# Editing a helical minibinder against an archaeal peroxiredoxin

The starting design was an 81-residue minibinder that rested its first two helices against a mostly helical patch of an archaeal peroxiredoxin. Every structure and binding outcome described here was computed, and none was measured.

Target sequence, possibly a single domain of the protein: MGEKGISIVISTGTEEKMVMLGVLSQTAVNLGMPLRVFITGTAIPLFLKDGYTKQPVVPAGFEGFMKELREGLIKVKFQGWHELLQNSVKDGDAKVYACSLMSSALNLQKKDFDPIVEDIVGATNFMIQSAENQIIML

Starting binder sequence: SEERKKEVRGKIRRLVPFLAFMGKVGVEDEAYKKMFTRMMRIARANGISDEEFKKLAKETFKEAGFNKPNLDEILDEVLKQ

Co-folded model of the target and the binder:
Amino acid sequence: MGEKGISIVISTGTEEKMVMLGVLSQTAVNLGMPLRVFITGTAIPLFLKDGYTKQPVVPAGFEGFMKELREGLIKVKFQGWHELLQNSVKDGDAKVYACSLMSSALNLQKKDFDPIVEDIVGATNFMIQSAENQIIML
Amino acid sequence: SEERKKEVRGKIRRLVPFLAFMGKVGVEDEAYKKMFTRMMRIARANGISDEEFKKLAKETFKEAGFNKPNLDEILDEVLKQ
Repeated sequence: MGEKGISIVISTGTEEKMVMLGVLSQTAVNLGMPLRVFITGTAIPLFLKDGYTKQPVVPAGFEGFMKELREGLIKVKFQGWHELLQNSVKDGDAKVYACSLMSSALNLQKKDFDPIVEDIVGATNFMIQSAENQIIML
Repeated sequence: SEERKKEVRGKIRRLVPFLAFMGKVGVEDEAYKKMFTRMMRIARANGISDEEFKKLAKETFKEAGFNKPNLDEILDEVLKQ
């Protein structure tokens, strides 16, 4: 019961997806579940150095909704996805990895990423690490 | 050790605001019990008394601005384990 974990693939850098990443990560750690996060797609810019301070992806036509969502999250005192993920890495068996294919395509090295990112790995390595985990695609 | 206790108190302080947030969005009491039980076991393993754990949890919950009427009951159930 205590060794099975959760693997999260985060491929879309919209605010609501990042919120879910933070919530699920902290929840997994609070339950004592190992956590492995794989960053790819449009989430990558948010994980570059200081990337968490930048605006998440805003789909065309959703500018008003995303503003309302952000204001609502402040009203309920949501801690923010980056703080929750940092806490998860600090307090739990949690590791965050960046996609090697996307990193190569964008000419990114480990030093270009937020310190929260442990390493750049390929899908084979991530799948091996995730063999006993529930997998969540965000 | 004093350093280890300080680290564990920090973990408790980081956990409780998230739990308070989850309560605002309607998480079930059983989830609270599981998460508090895990943190209580960590606290006991590191020499933090049940009284200090309960006090810290309640203070941090209140600071997060969420009123959970049955919080004492949940914490007492957790501490009976």

Binder helix 1 supplied most of the interface. At its polar end, K11 lay against target D91, while R14 formed a salt bridge with that aspartate and touched target N87 and K90. Further along, binder L15 met target N30, binder F18 sat among target V23, Q26 and L84, and binder F21 leaned on target V76 and F78. Binder K24 also reached target V76. From helix 2, binder K34, M35 and R38 together covered target N30, L31 and G32, where a helix gave way to a loop.

## 1. L19Q

The L19Q edit was predicted to impair binding severely relative to the starting design. Binder L19, on helix 1, had only grazed target N30, yet the glutamine mutant could not be placed reliably on the target. So marginal a contact hardly explained the loss, and the nonpolar leucine may instead have supported the binder's own packing.

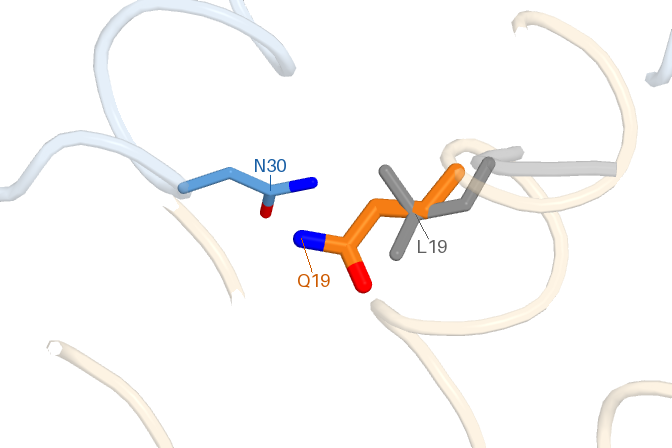
L19Q beside target N30, with the old side chain in gray, the new one in orange and the target in blue. Each close-up shows one of several predicted models, with close polar atoms joined by dashes; the text goes by what most predictions agree on, which may be fewer bonds.

## 2. V25F

V25F outperformed the starting design in silico and became the best design so far. Neither valine nor phenylalanine at this helix 1 position kept a steady contact with the target. Elsewhere, binder L19 settled against target N30 and binder R38 left target L31. The benefit was probably indirect, with the larger ring perhaps adjusting how the binder's helices sat together.

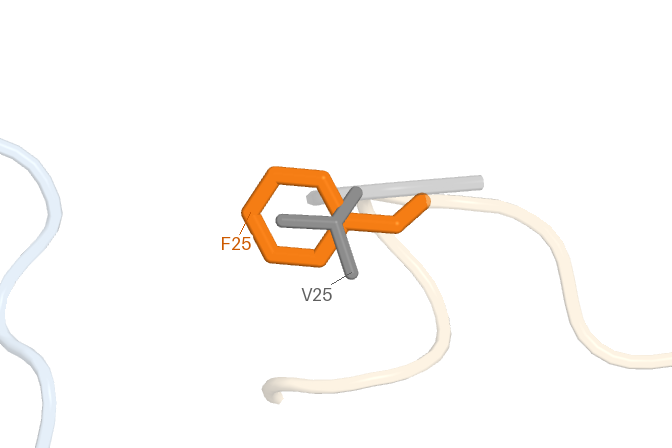
V25F, with no target residue near enough to be drawn.

## 3. K11H

With K11H added to the V25F design, predicted affinity decreased sharply. The helix 1 lysine had rested against target D91, whereas the histidine mutant had no dependable placement. Histidine is shorter and mostly uncharged, so it was probably a poor substitute for a flexible, positive side chain next to an aspartate.

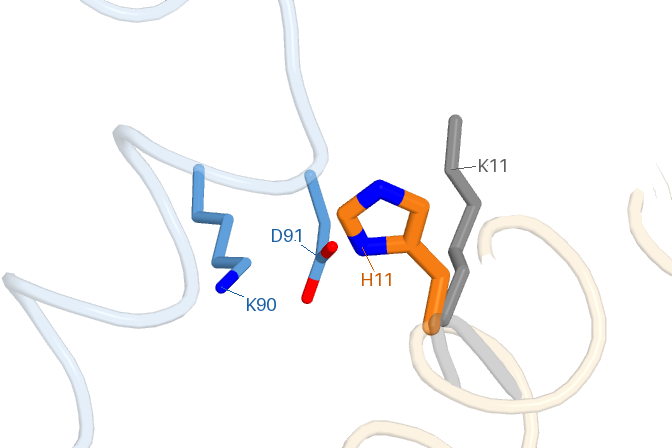
K11H laid onto the earlier design's pose, with target K90 and D91.

## 4. M35L

The M35L mutant underperformed the best design so far in silico. Leucine touched target N30 and L31 from helix 2, just as methionine had, but binder L19 lost target N30 and binder R38 returned to target L31. Since position 35 kept its partners, shape was a plausible cause: unbranched methionine may have followed this surface more closely.

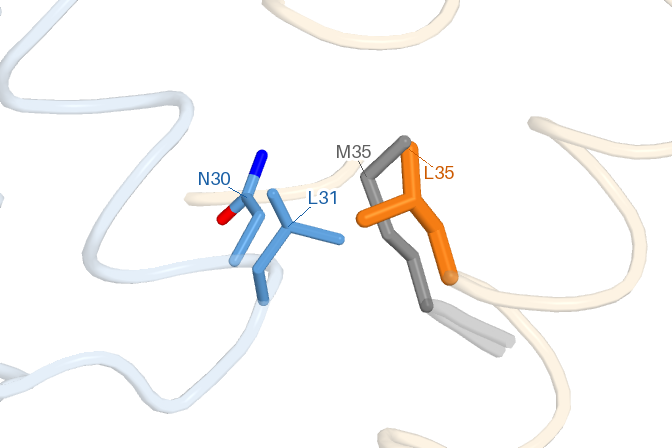
M35L next to target N30 and L31.

## 5. R14E

R14E was predicted to be very harmful. Binder R14 had formed a salt bridge with target D91 and lain along target N87 and K90, despite sharing the lysine's positive charge. With glutamate, the binder adopted a different pose, in which its E14 came near the similarly negative E16 of the target. Reversing the charge probably turned attraction to target D91 into repulsion.

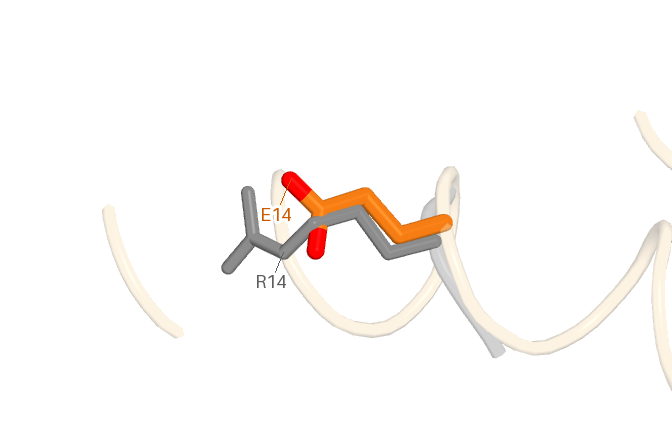
R14E with the old binder laid onto the new pose and no target residue near enough to be drawn.

## 6. F18I+K24F+K34N

Together, F18I+K24F+K34N caused a large decrease in predicted affinity. Beforehand, binder F18 had nestled among target V23, Q26 and L84, binder K24 had brushed target V76, and binder K34 had touched target L31 and formed a salt bridge with target E3. No trustworthy bound arrangement emerged afterward. Losing the ring at position 18 or the ion pair could have mattered, but the edits could not be separated.

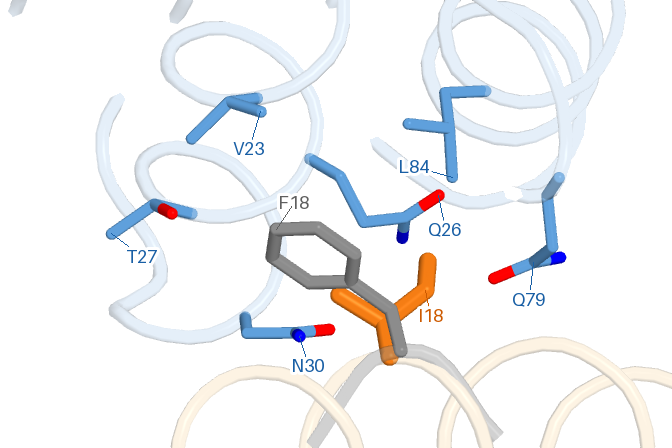
F18I laid onto the earlier design's pose, among target V23, Q26, T27 and L84.

## 7. R14T

R14T fell far short of the best design so far in silico. Where the arginine had engaged target N87, K90 and D91, the threonine mutant found no convincing position on the target. Threonine carries no charge to repel an aspartate, so this result and R14E together suggested a need for arginine's reach and positive charge.

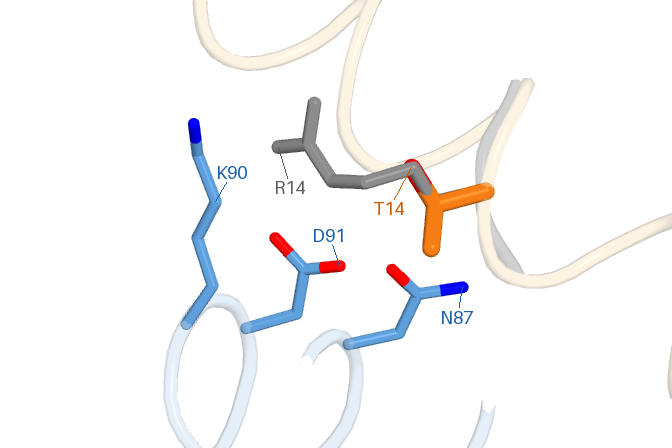
R14T laid onto the earlier design's pose, with target N87, K90 and D91.

## 8. M39R+K55Q+N67D

The combination M39R+K55Q+N67D was predicted to impair binding greatly. On binder helix 2, R39 replaced methionine's faint contact with target N30 by a hydrogen bond. Binder positions 55, in helix 3, and 67, in a loop, had no lasting target contact before or after. Binder K11 gained a hydrogen bond to the backbone of target K90, but binder F18 lost target V23 and binder L19 lost target N30. The new bonds apparently did not offset the costs, which could not be traced to one edit.

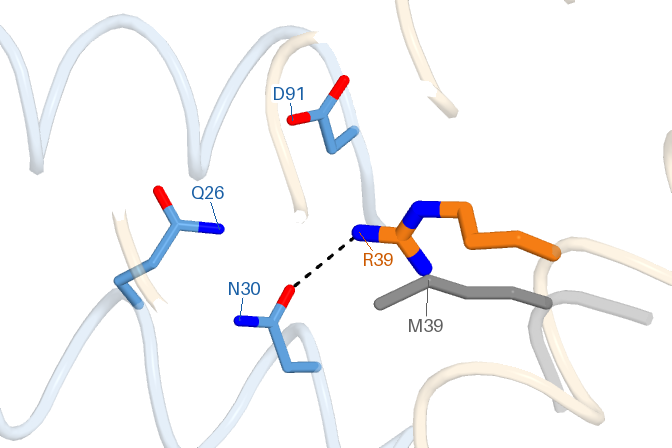
M39R with target Q26, N30 and D91.

## 9. L15G

L15G was predicted to be harmless but no improvement, so the V25F design remained the best design so far. The helix 1 leucine had lain against target N30, and glycine hydrogen-bonded to that residue through its backbone, possibly making up for the missing side chain. Binder L19 again lost target N30, suggesting that this contact was not decisive by itself.

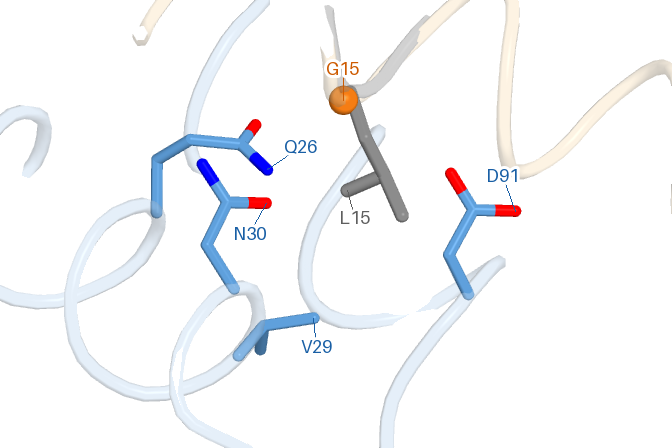
L15G with target Q26, V29, N30 and D91.

## 10. F18Y+F21S+K24R

Predicted affinity decreased steeply for F18Y+F21S+K24R, all on helix 1. Binder F18 had contacted target V23, Q26 and L84, binder F21 had covered target V76, K77 and F78, and binder K24 had skimmed target V76. The mutant's placement was too uncertain to assign contacts. Exchanging a broad nonpolar ring for a small polar serine was a plausible cause, although F21S was not tested alone.

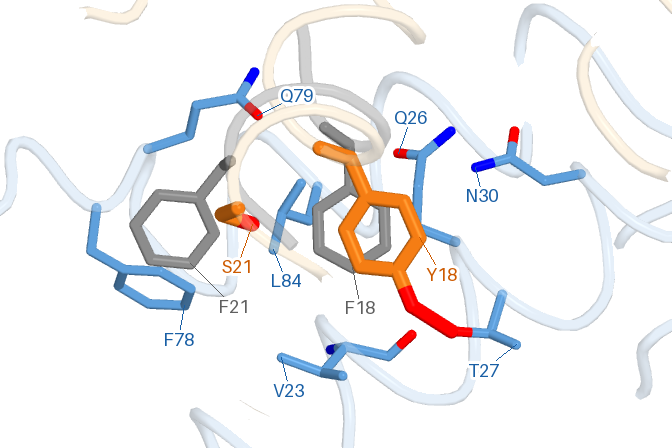
F18Y and F21S with target V23, Q26, T27, F78 and L84.

## 11. F21L

On its own, F21L was predicted to be highly harmful. Leucine still reached target V76 and F78 but no longer touched target K77. Binder L19 also left target N30, while binder R38 regained target L31. Nonpolar character alone seemed insufficient at position 21, where a wide, flat ring may have better suited the surface around target F78.

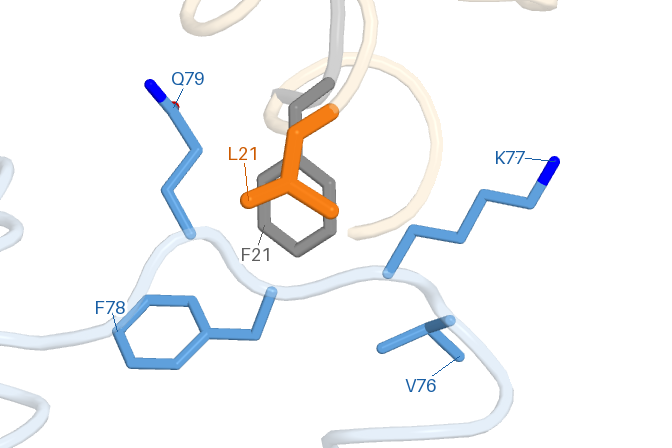
F21L against target V76, K77, F78 and Q79.

## 12. F18Y

The single edit F18Y decreased predicted affinity. Tyrosine kept the contacts with target V23, Q26 and L84 and added hydrogen bonds to target T27 and the backbone of target V23, while binder L19 lost target N30. A hydroxyl must shed water to enter an interface, and the new bonds may not have repaid that cost.

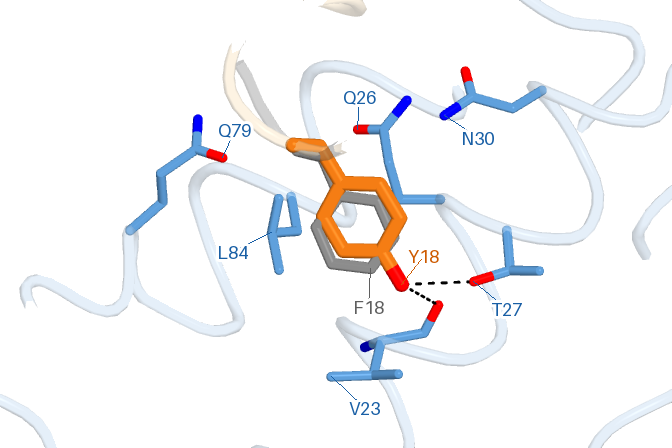
F18Y among target V23, Q26, T27 and L84.

## 13. F21M

In silico, F21M underperformed the best design so far. Methionine held on to target F78 but gave up target V76 and K77, and binder L19 parted from target N30. As with leucine, the result pointed to a preference for the aromatic ring. The contacts did not explain why methionine cost less than leucine.

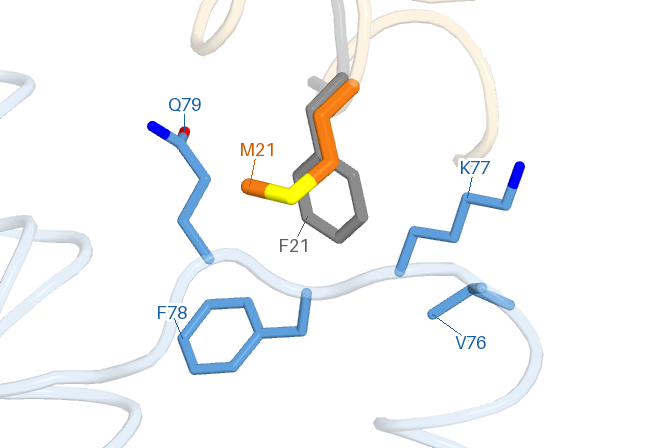
F21M with target V76, K77, F78 and Q79.

## 14. R38H

R38H was predicted to improve binding, making V25F+R38H the best design so far. From helix 2, arginine had touched only target G32. Histidine lay against target N30, L31 and G32 and hydrogen-bonded to the backbone of target V29, although binder K34 lost target L31. Backbone carbonyls are often exposed where a helix ends, and the compact ring probably suited this spot by bonding to one while fitting closely around it.

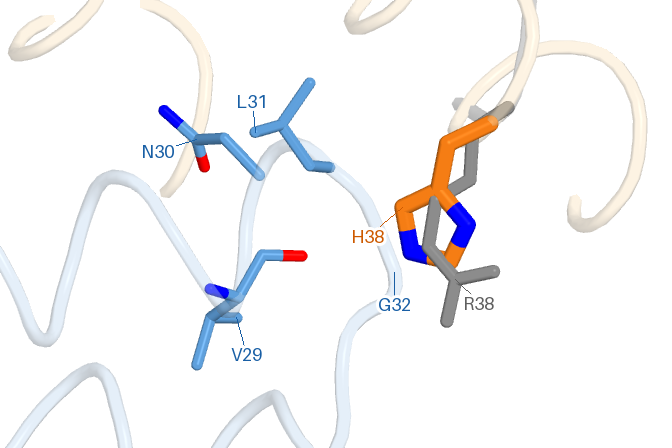
R38H beside target V29, N30, L31 and G32.

## 15. S1G+H38R+K55Q

The S1G+H38R+K55Q edits were predicted to be harmful. Restoring arginine removed the hydrogen bond to target V29 and left position 38 touching only target G32, while binder K34 recovered target L31. Binder positions 1 and 55 had no stable target contacts in either form. Given mutant 14, the loss of histidine was the likeliest cause.

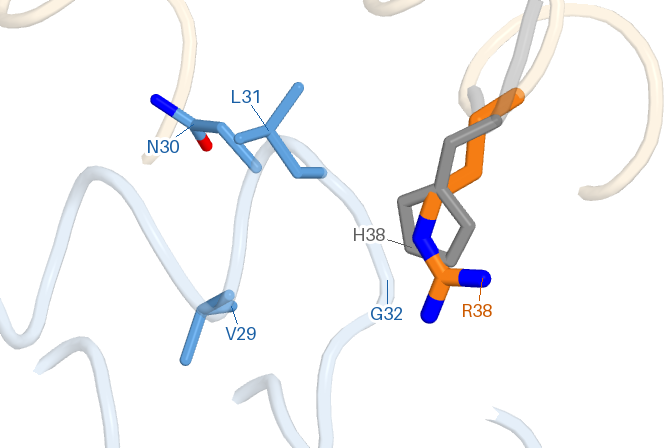
H38R beside target V29, N30, L31 and G32.

## 16. K24R+E28T+F66A

With K24R+E28T+F66A, predicted affinity increased, and all three edits joined V25F+R38H in the best design so far. Binder K24 had only just reached target V76, whereas arginine hydrogen-bonded to its backbone. The binder's loop positions 28 and 66 made no persistent target contact before or after. In addition, the backbone of binder L15 gained a hydrogen bond to target N30, and binder F18 reached target T27. Arginine may have anchored this end of helix 1, but the loop edits could equally have helped by reshaping the binder.

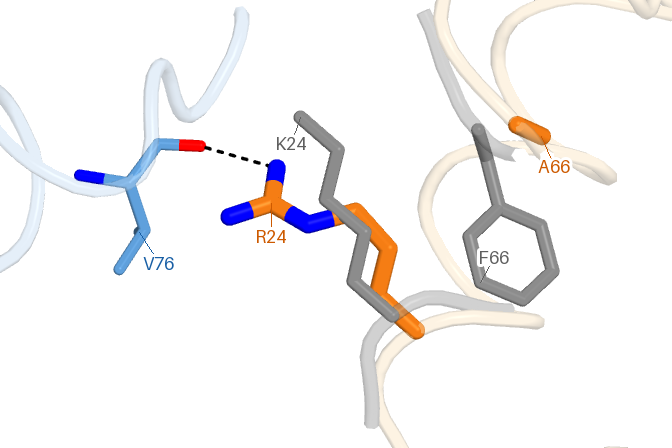
K24R and F66A, with target V76.

## 17. R24K+M35F+H38R

R24K+M35F+H38R underperformed the best design so far by a wide margin in silico. Binder K24 kept the hydrogen bond to the backbone of target V76, so that bond did not require arginine. Binder F35 touched target N30 and L31 as methionine had, and binder R38 kept target L31 and G32 but lacked histidine's bond to target V29.

Binder K11 gained a hydrogen bond to the backbone of target D91, while binder L15 lost its bond to target N30 and binder F18 left target T27. Removing histidine probably contributed, and a rigid ring at position 35 may have added to the cost, but their shares were unresolved.

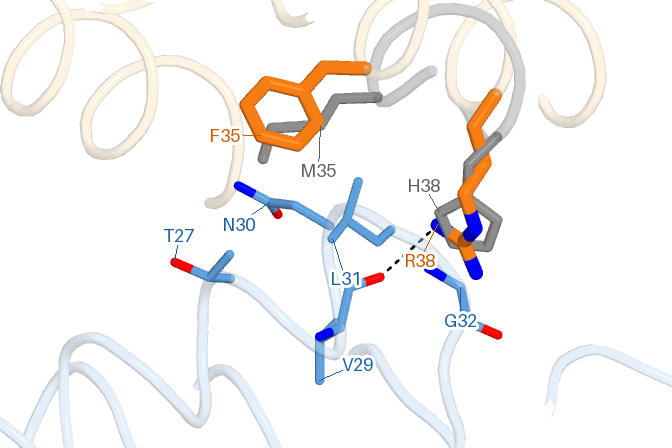
H38R and M35F with target T27, V29, N30, L31 and G32.

## 18. H38G

H38G was predicted to impair binding severely. Glycine retained neither the hydrogen bond to target V29 nor the contacts with target L31 and G32, and the return of binder K34 to target L31 did not compensate. The missing side chain was the simplest explanation, though glycine may also have loosened helix 2.

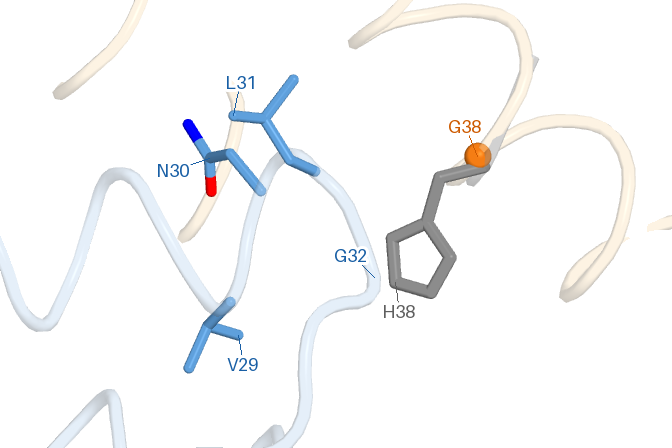
H38G with target V29, N30, L31 and G32.

## The final design

The best design overall was mutant 16, carrying K24R+V25F+E28T+R38H+F66A relative to the start. It far outperformed the starting design in silico, and its interface was predicted with confidence.

Final binder sequence: SEERKKEVRGKIRRLVPFLAFMGRFGVTDEAYKKMFTHMMRIARANGISDEEFKKLAKETFKEAGANKPNLDEILDEVLKQ

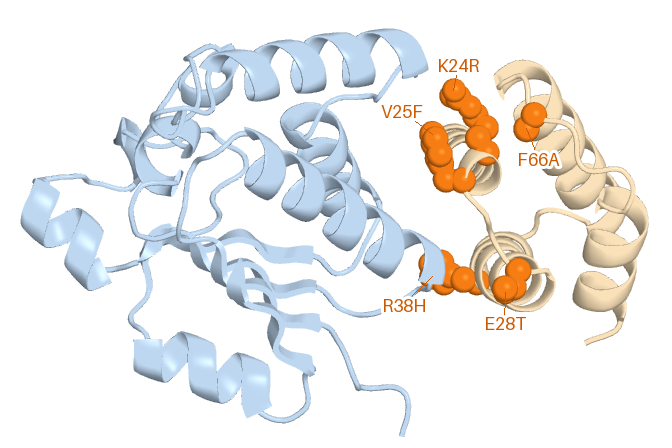
The final complex, with the target in pale blue, the binder in pale orange and side chains that differ from the start as orange spheres.

## What this target wants from a binder

On binder helix 1, the predictions favored long, positive side chains at positions 11 and 14, facing target D91. They also favored phenylalanine at position 18, among target V23, Q26, T27 and L84, and at position 21, against target V76 and F78. Binder R24 offered a hydrogen bond to the backbone of target V76, though its benefit was never separated from E28T and F66A. Binder F25 appeared to help indirectly.

On helix 2, the predictions favored flexible methionine at position 35, over target N30 and L31, and histidine at position 38, where it bonded to the backbone of target V29 and outperformed both arginine and glycine.

The edits to avoid, by these predictions, were those that removed positive charge near target D91, replaced binder F21 with an aliphatic side chain, added a hydroxyl to binder F18, or put glutamine at binder position 19 or leucine at position 35. Extra hydrogen bonds did not guarantee higher predicted affinity, and seemed most useful when closer packing came with them.